User: Which surface of the target does my 72-residue minibinder cover? The target is a DUF6894 domain-containing protein from Mesorhizobium.

Target: MNRYFFDVYNSDGQVLDEDGQFFESRDRARAEALRVLHDVARDEMPDRDLVKITVKVRSDNGAQMFEASLILTTGWSASAFVAPK

Starting binder: SEEEGEDGFLLEADITLTWYDDDEGGEPETVTFPDVYVKSYEQALEILEVLSKAKNPEEAEYLFNEVMRRLQ

Advisor: It covers a strand edge and the neighboring helical face. The binder's first strand pairs with the target's backbone from M65 to T73, while its helix lies against target A31, L34, H38 and M45. All structures and binding changes here are computed predictions, not measurements.

User: Would L11->F + W19->F + S52->A in the binder make the complex more or less stable?

Advisor: About equally stable, by prediction. Binder F11 adds target M45, while F19 and A52 keep their predecessors' contacts. The start remains the parent sequence, which only a better variant replaces.

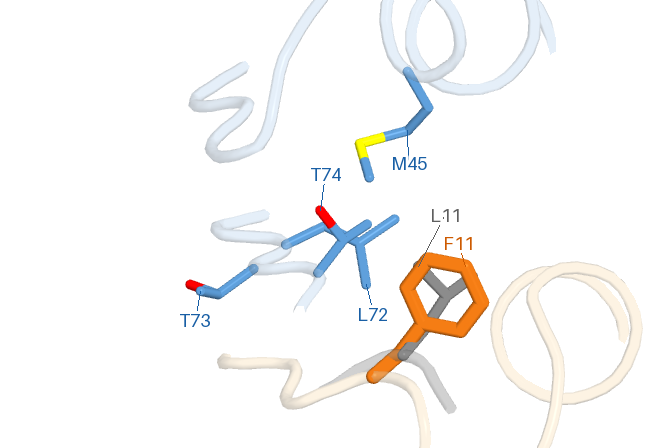
L11->F near target M45, L72 and T74, with the old side chain gray, the new orange and target residues blue. In every panel, a dashed line is a polar contact in that particular model; the text follows the consensus of the predictions, so the two can differ.

User: Would the T16->H + W19->L + S52->W variant lose grip?

Advisor: Yes, its predicted grip loosens greatly. Binder L19 only grazes target R30 and F66, where W19 rested, and W52 now contacts both in a shifted pose. Bulk at 52 may displace the binder.

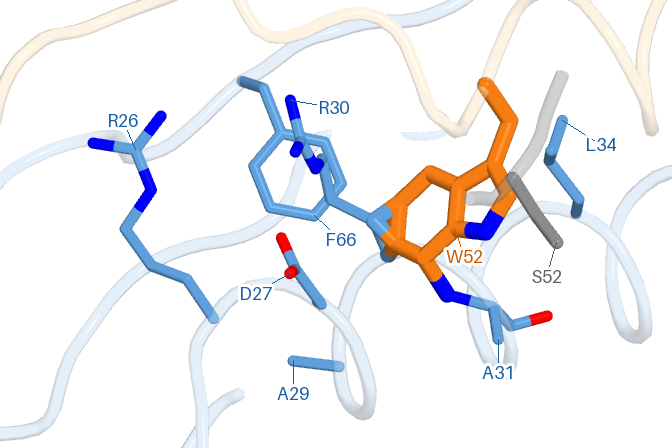
S52->W near target R30, L34 and F66.

User: Is L10->V + L45->S + A54->Q an upgrade?

Advisor: No, a predicted downgrade, despite added backbone bonds to target G75 and S77. Binder S45 still meets target H38, so the contacts offer no clear cause, though serine buries less surface than leucine.

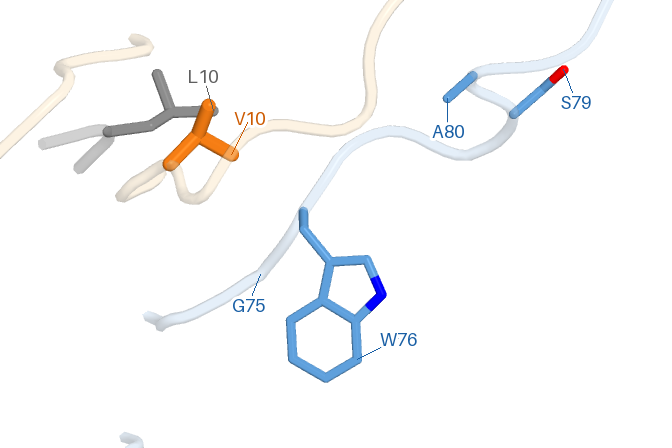
L10->V near target G75 and W76.

User: What does T16->H + W19->M + L48->G do to target engagement?

Advisor: Engagement is predicted to be much weaker, with no reliable bound arrangement. Glycine removes the side chain that met target H38 and can destabilize helices, but its effect is not isolated.

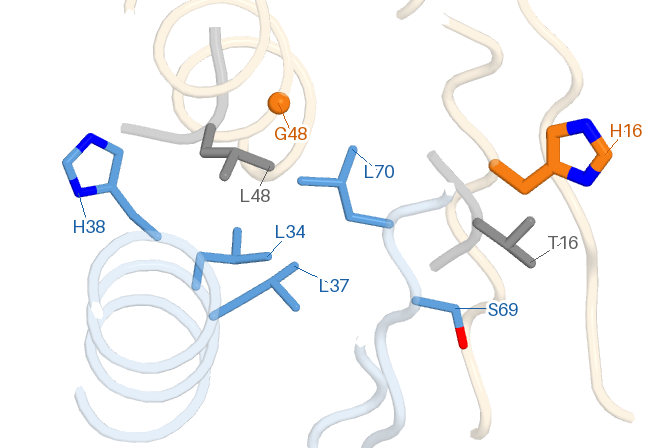
T16->H + L48->G near target H38 and S69.

User: Does L11->S + W19->Y + Y20->W disrupt association?

Advisor: No, modelled association is essentially unaffected. Binder S11 trades packing for a hydrogen bond to target T74. The new rings still cover target R30 and Q64 through F66, suggesting that different aromatics fit here.

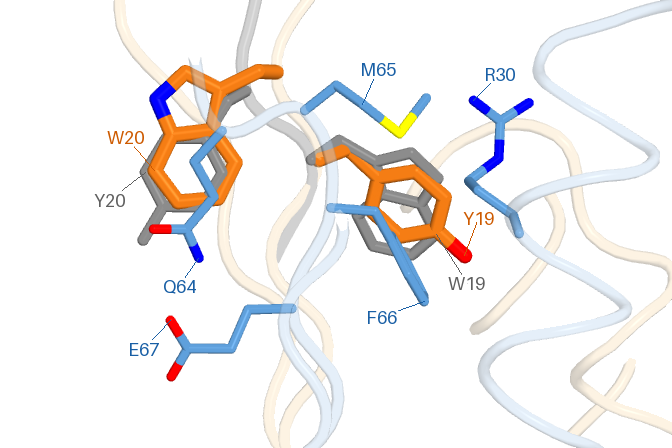
W19->Y + Y20->W near target R30, M65 and F66.

User: With L17->E + Y20->H + L45->N, is the complex more or less stable?

Advisor: Less stable, as computed. Binder position 17 gains a salt bridge to target R30 but leaves target A68, position 20 loses hydrogen bonds to target R26 and E67, and the binder shifts. Polar replacements for the leucines may suit this interface poorly.

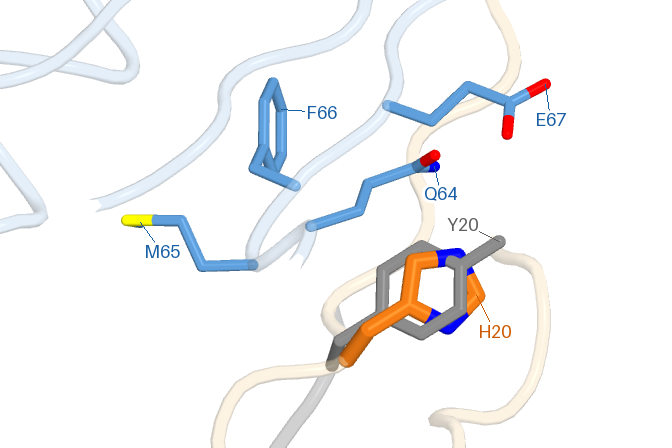
Y20->H near target Q64 through E67.

User: Would F9->Q + L10->F + E12->Q loosen the grip?

Advisor: No, the expected grip stays about the same. Binder position 9 moves from target T74 to W76, and strand pairing extends to target G75 and S77 without evident benefit.

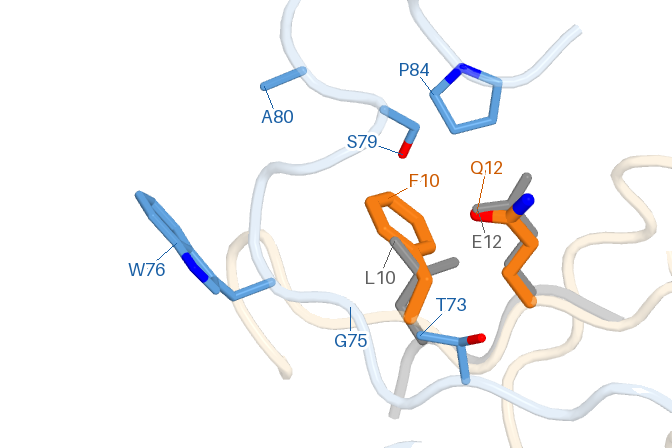
L10->F + E12->Q near target T73 and G75.

User: Is D14->L + Y41->I + L51->I an upgrade?

Advisor: No, more of a predicted sidegrade. Binder L14 keeps the backbone bond to target I71, and I41 adds target L72, while packing against target A31 and H38 lapses.

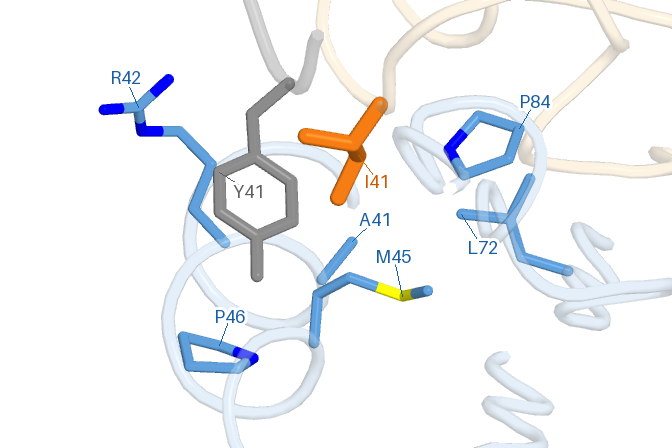
Y41->I near target M45 and L72.

User: Predict the consequence of A13->I + S52->E + K55->R for engagement.

Advisor: Stronger engagement is predicted, and this becomes the parent sequence. Binder I13 rests on target L70 and L72, which alanine hardly reached. Binder E52 forms a salt bridge with target R35, while R55 contacts target D27 without lysine's salt bridge. Hydrophobic filling and the new charge pair may both help.

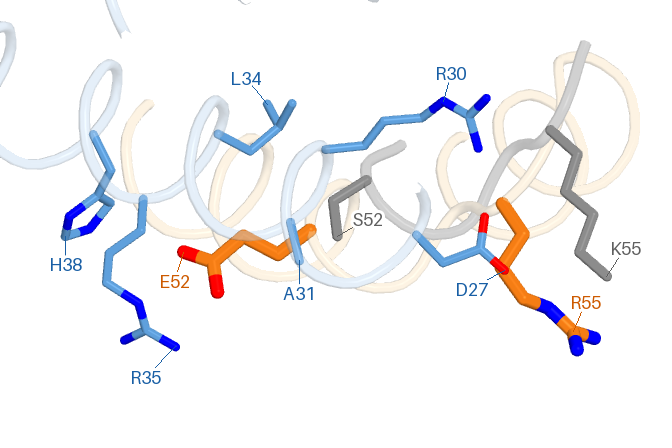
S52->E + K55->R near target D27, L34 and R35.

User: Does F9->Y + L48->W + R55->Q disrupt association?

Advisor: Yes, severely in the prediction. Binder W48 reaches target A68 and L70, while I13 loses target L70 and E52 loses its salt bridge, suggesting crowding. Binder Y9 and Q55 make only glancing contact.

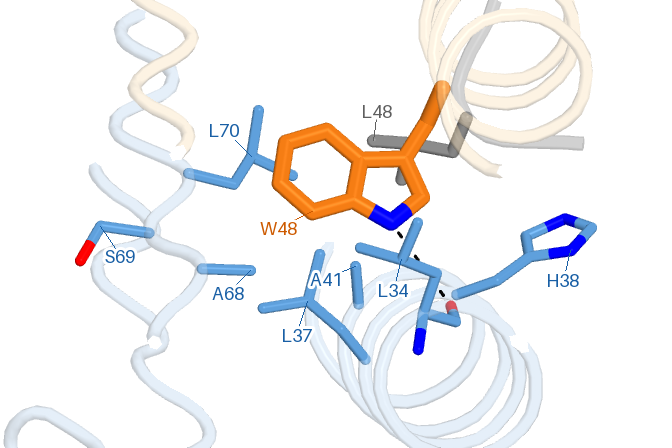
L48->W near target L34, L37, A68 and L70.

User: Would G8->L + L17->R + E52->W leave the complex more or less stable?

Advisor: Far less stable by prediction, with no dependable placement of the binder. Arginine puts charge where leucine met hydrophobic target L34, F66 and A68, and tryptophan removes the acid facing target R35. Either could hurt.

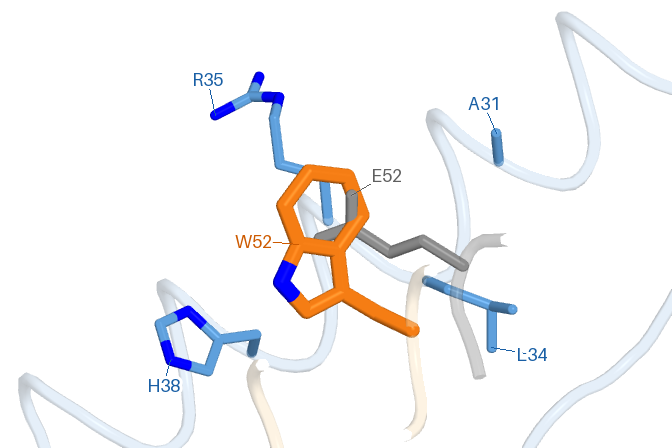
E52->W near target L34 and R35.

User: Would the E12->I + D14->E + A44->V variant lose grip?

Advisor: No, its computed grip tightens, making it the parent sequence. Binder V44 nestles against target M45, L70 and L72, where alanine made little contact. Binder positions 12 and 14 keep the same backbone bonds, so filling this hydrophobic patch is the likeliest explanation.

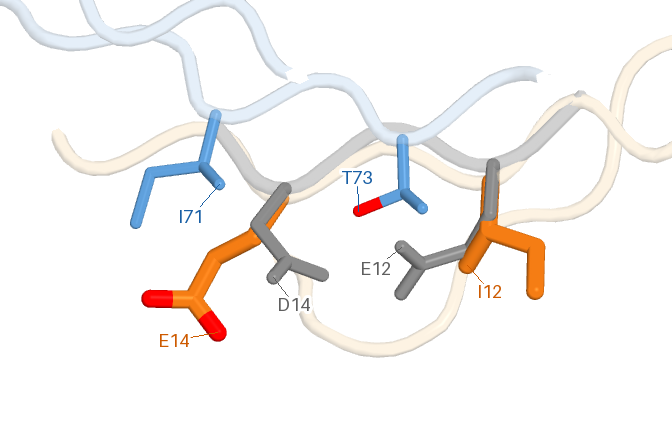
E12->I + D14->E near target I71 and T73.

User: Is F9->E + Y41->L + E49->D an upgrade?

Advisor: No, it is modelled as a sidegrade. Binder position 9 lets go of target W76, and L41 touches target M45 without tyrosine's hydrogen bond. Neither lost interaction seems essential.

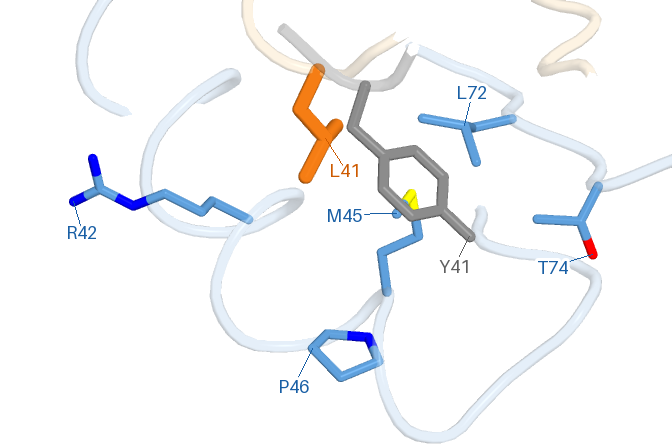
Y41->L near target R42 and M45.

User: How does E2->N + F9->E + W19->F affect engagement?

Advisor: No real change is expected. Binder position 2 makes no lasting contact, position 9 swaps target W76 for T74, and F19 preserves packing against target R30 and F66.

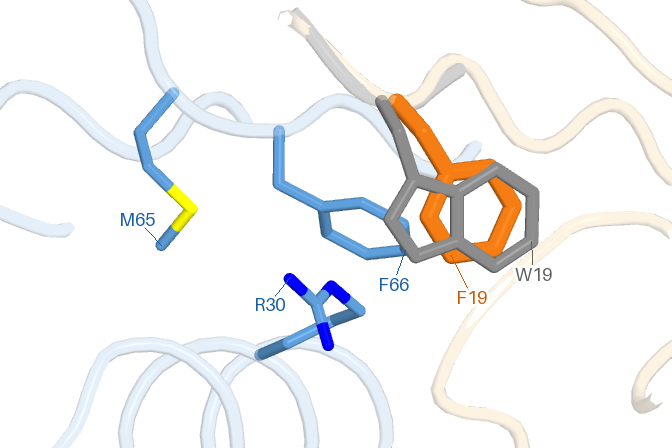
W19->F near target R30 and F66.

User: Does I12->K + E14->D + W19->F disrupt association?

Advisor: No, predicted association holds. Binder F19 again stands in for tryptophan, and the backbone bonds to target T73 and I71 persist. This tolerance at binder positions 12 and 14 fits V44 supplying the earlier gain.

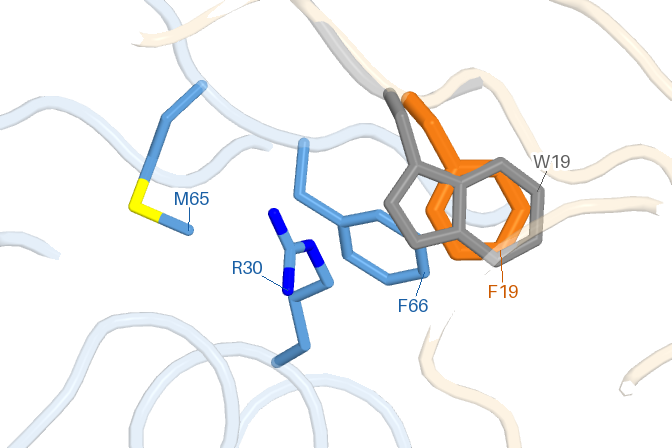
W19->F beside target R30, M65 and F66.

User: With E2->N + D7->E + V44->T, is the complex more or less stable?

Advisor: About equally stable, as modelled. Binder T44 loses target L72 but keeps target M45 and L70, perhaps because threonine shares valine's branched shape. The loop mutations scarcely reach the target.

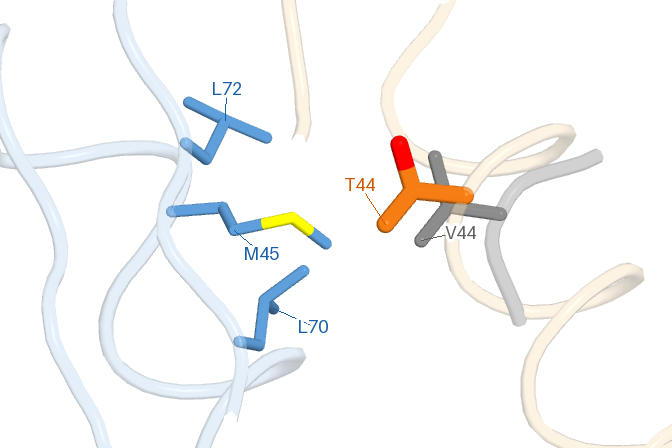
V44->T near target M45, L70 and L72.

User: Would L10->V + E14->A + I15->L loosen the grip?

Advisor: Yes, the predicted grip loosens. Binder L15 gains target L70, but V44 loses it, and binder I13 and L17 lose target L72 and L34, respectively. Backbone pairing survives, so disturbed side-chain packing may be responsible.

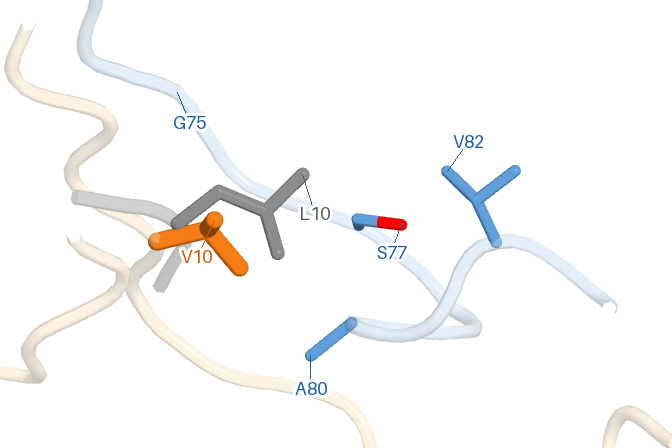
L10->V near target G75 and S77.

User: Is G8->M + V44->L + L45->W an upgrade?

Advisor: No, a computed downgrade. Binder L44 retains only target L70, and W45 trades target R42 and M45 for R35. The larger side chains appear to fit less well.

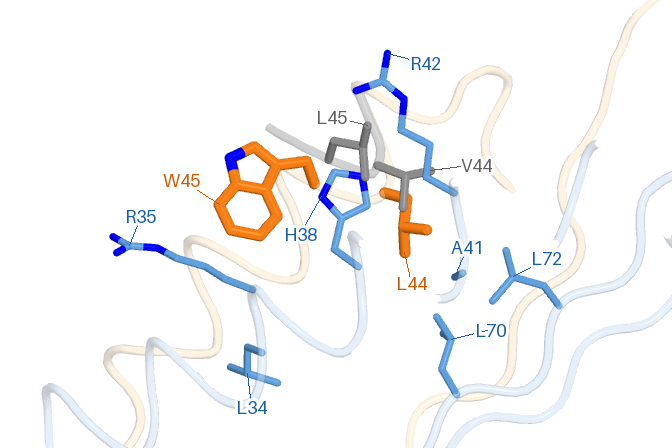
V44->L + L45->W near target R35, H38 and L70.

User: Which design comes out best?

Advisor: The best predicted binder carries A13->I + S52->E + K55->R and E12->I + D14->E + A44->V, and its interface is modelled with confidence.

Final binder: SEEEGEDGFLLIIEITLTWYDDDEGGEPETVTFPDVYVKSYEQVLEILEVLEKARNPEEAEYLFNEVMRRLQ

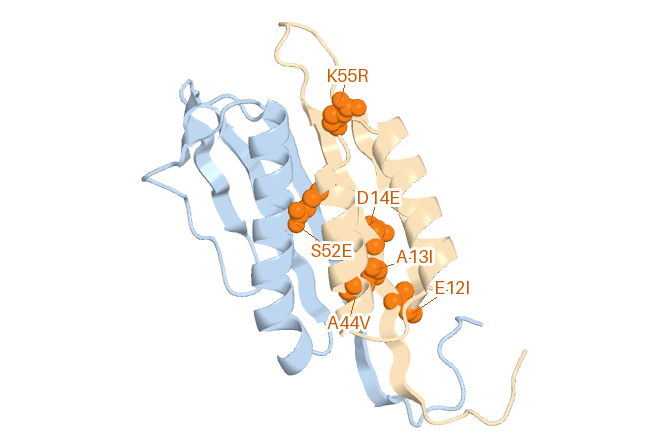
The final complex, with the target pale blue, the binder pale orange and side chains differing from the start as orange spheres.

User: What does this target want from a binder?

Advisor: The predictions favor a strand whose even positions, 8 through 20, pair with the target's backbone from S77 to M65. Beside it they favor hydrophobic packing: binder I13 and a small branched residue at 44 by target L70 and L72, binder L17 against target F66 and A68, and an aromatic at 19 against target R30 and F66. On the binder's helix, they favor leucines at 45 and 48 by target H38, and glutamate at 52 near target R35. Binder positions 9, 12 and 41 are more forgiving.

They disfavor charge at binder position 17, glycine or tryptophan at 48, tryptophan at 52, small polar residues at 45, and extra bulk at 44 and 45. Because the mutations come in groups, each single-position preference is an inference.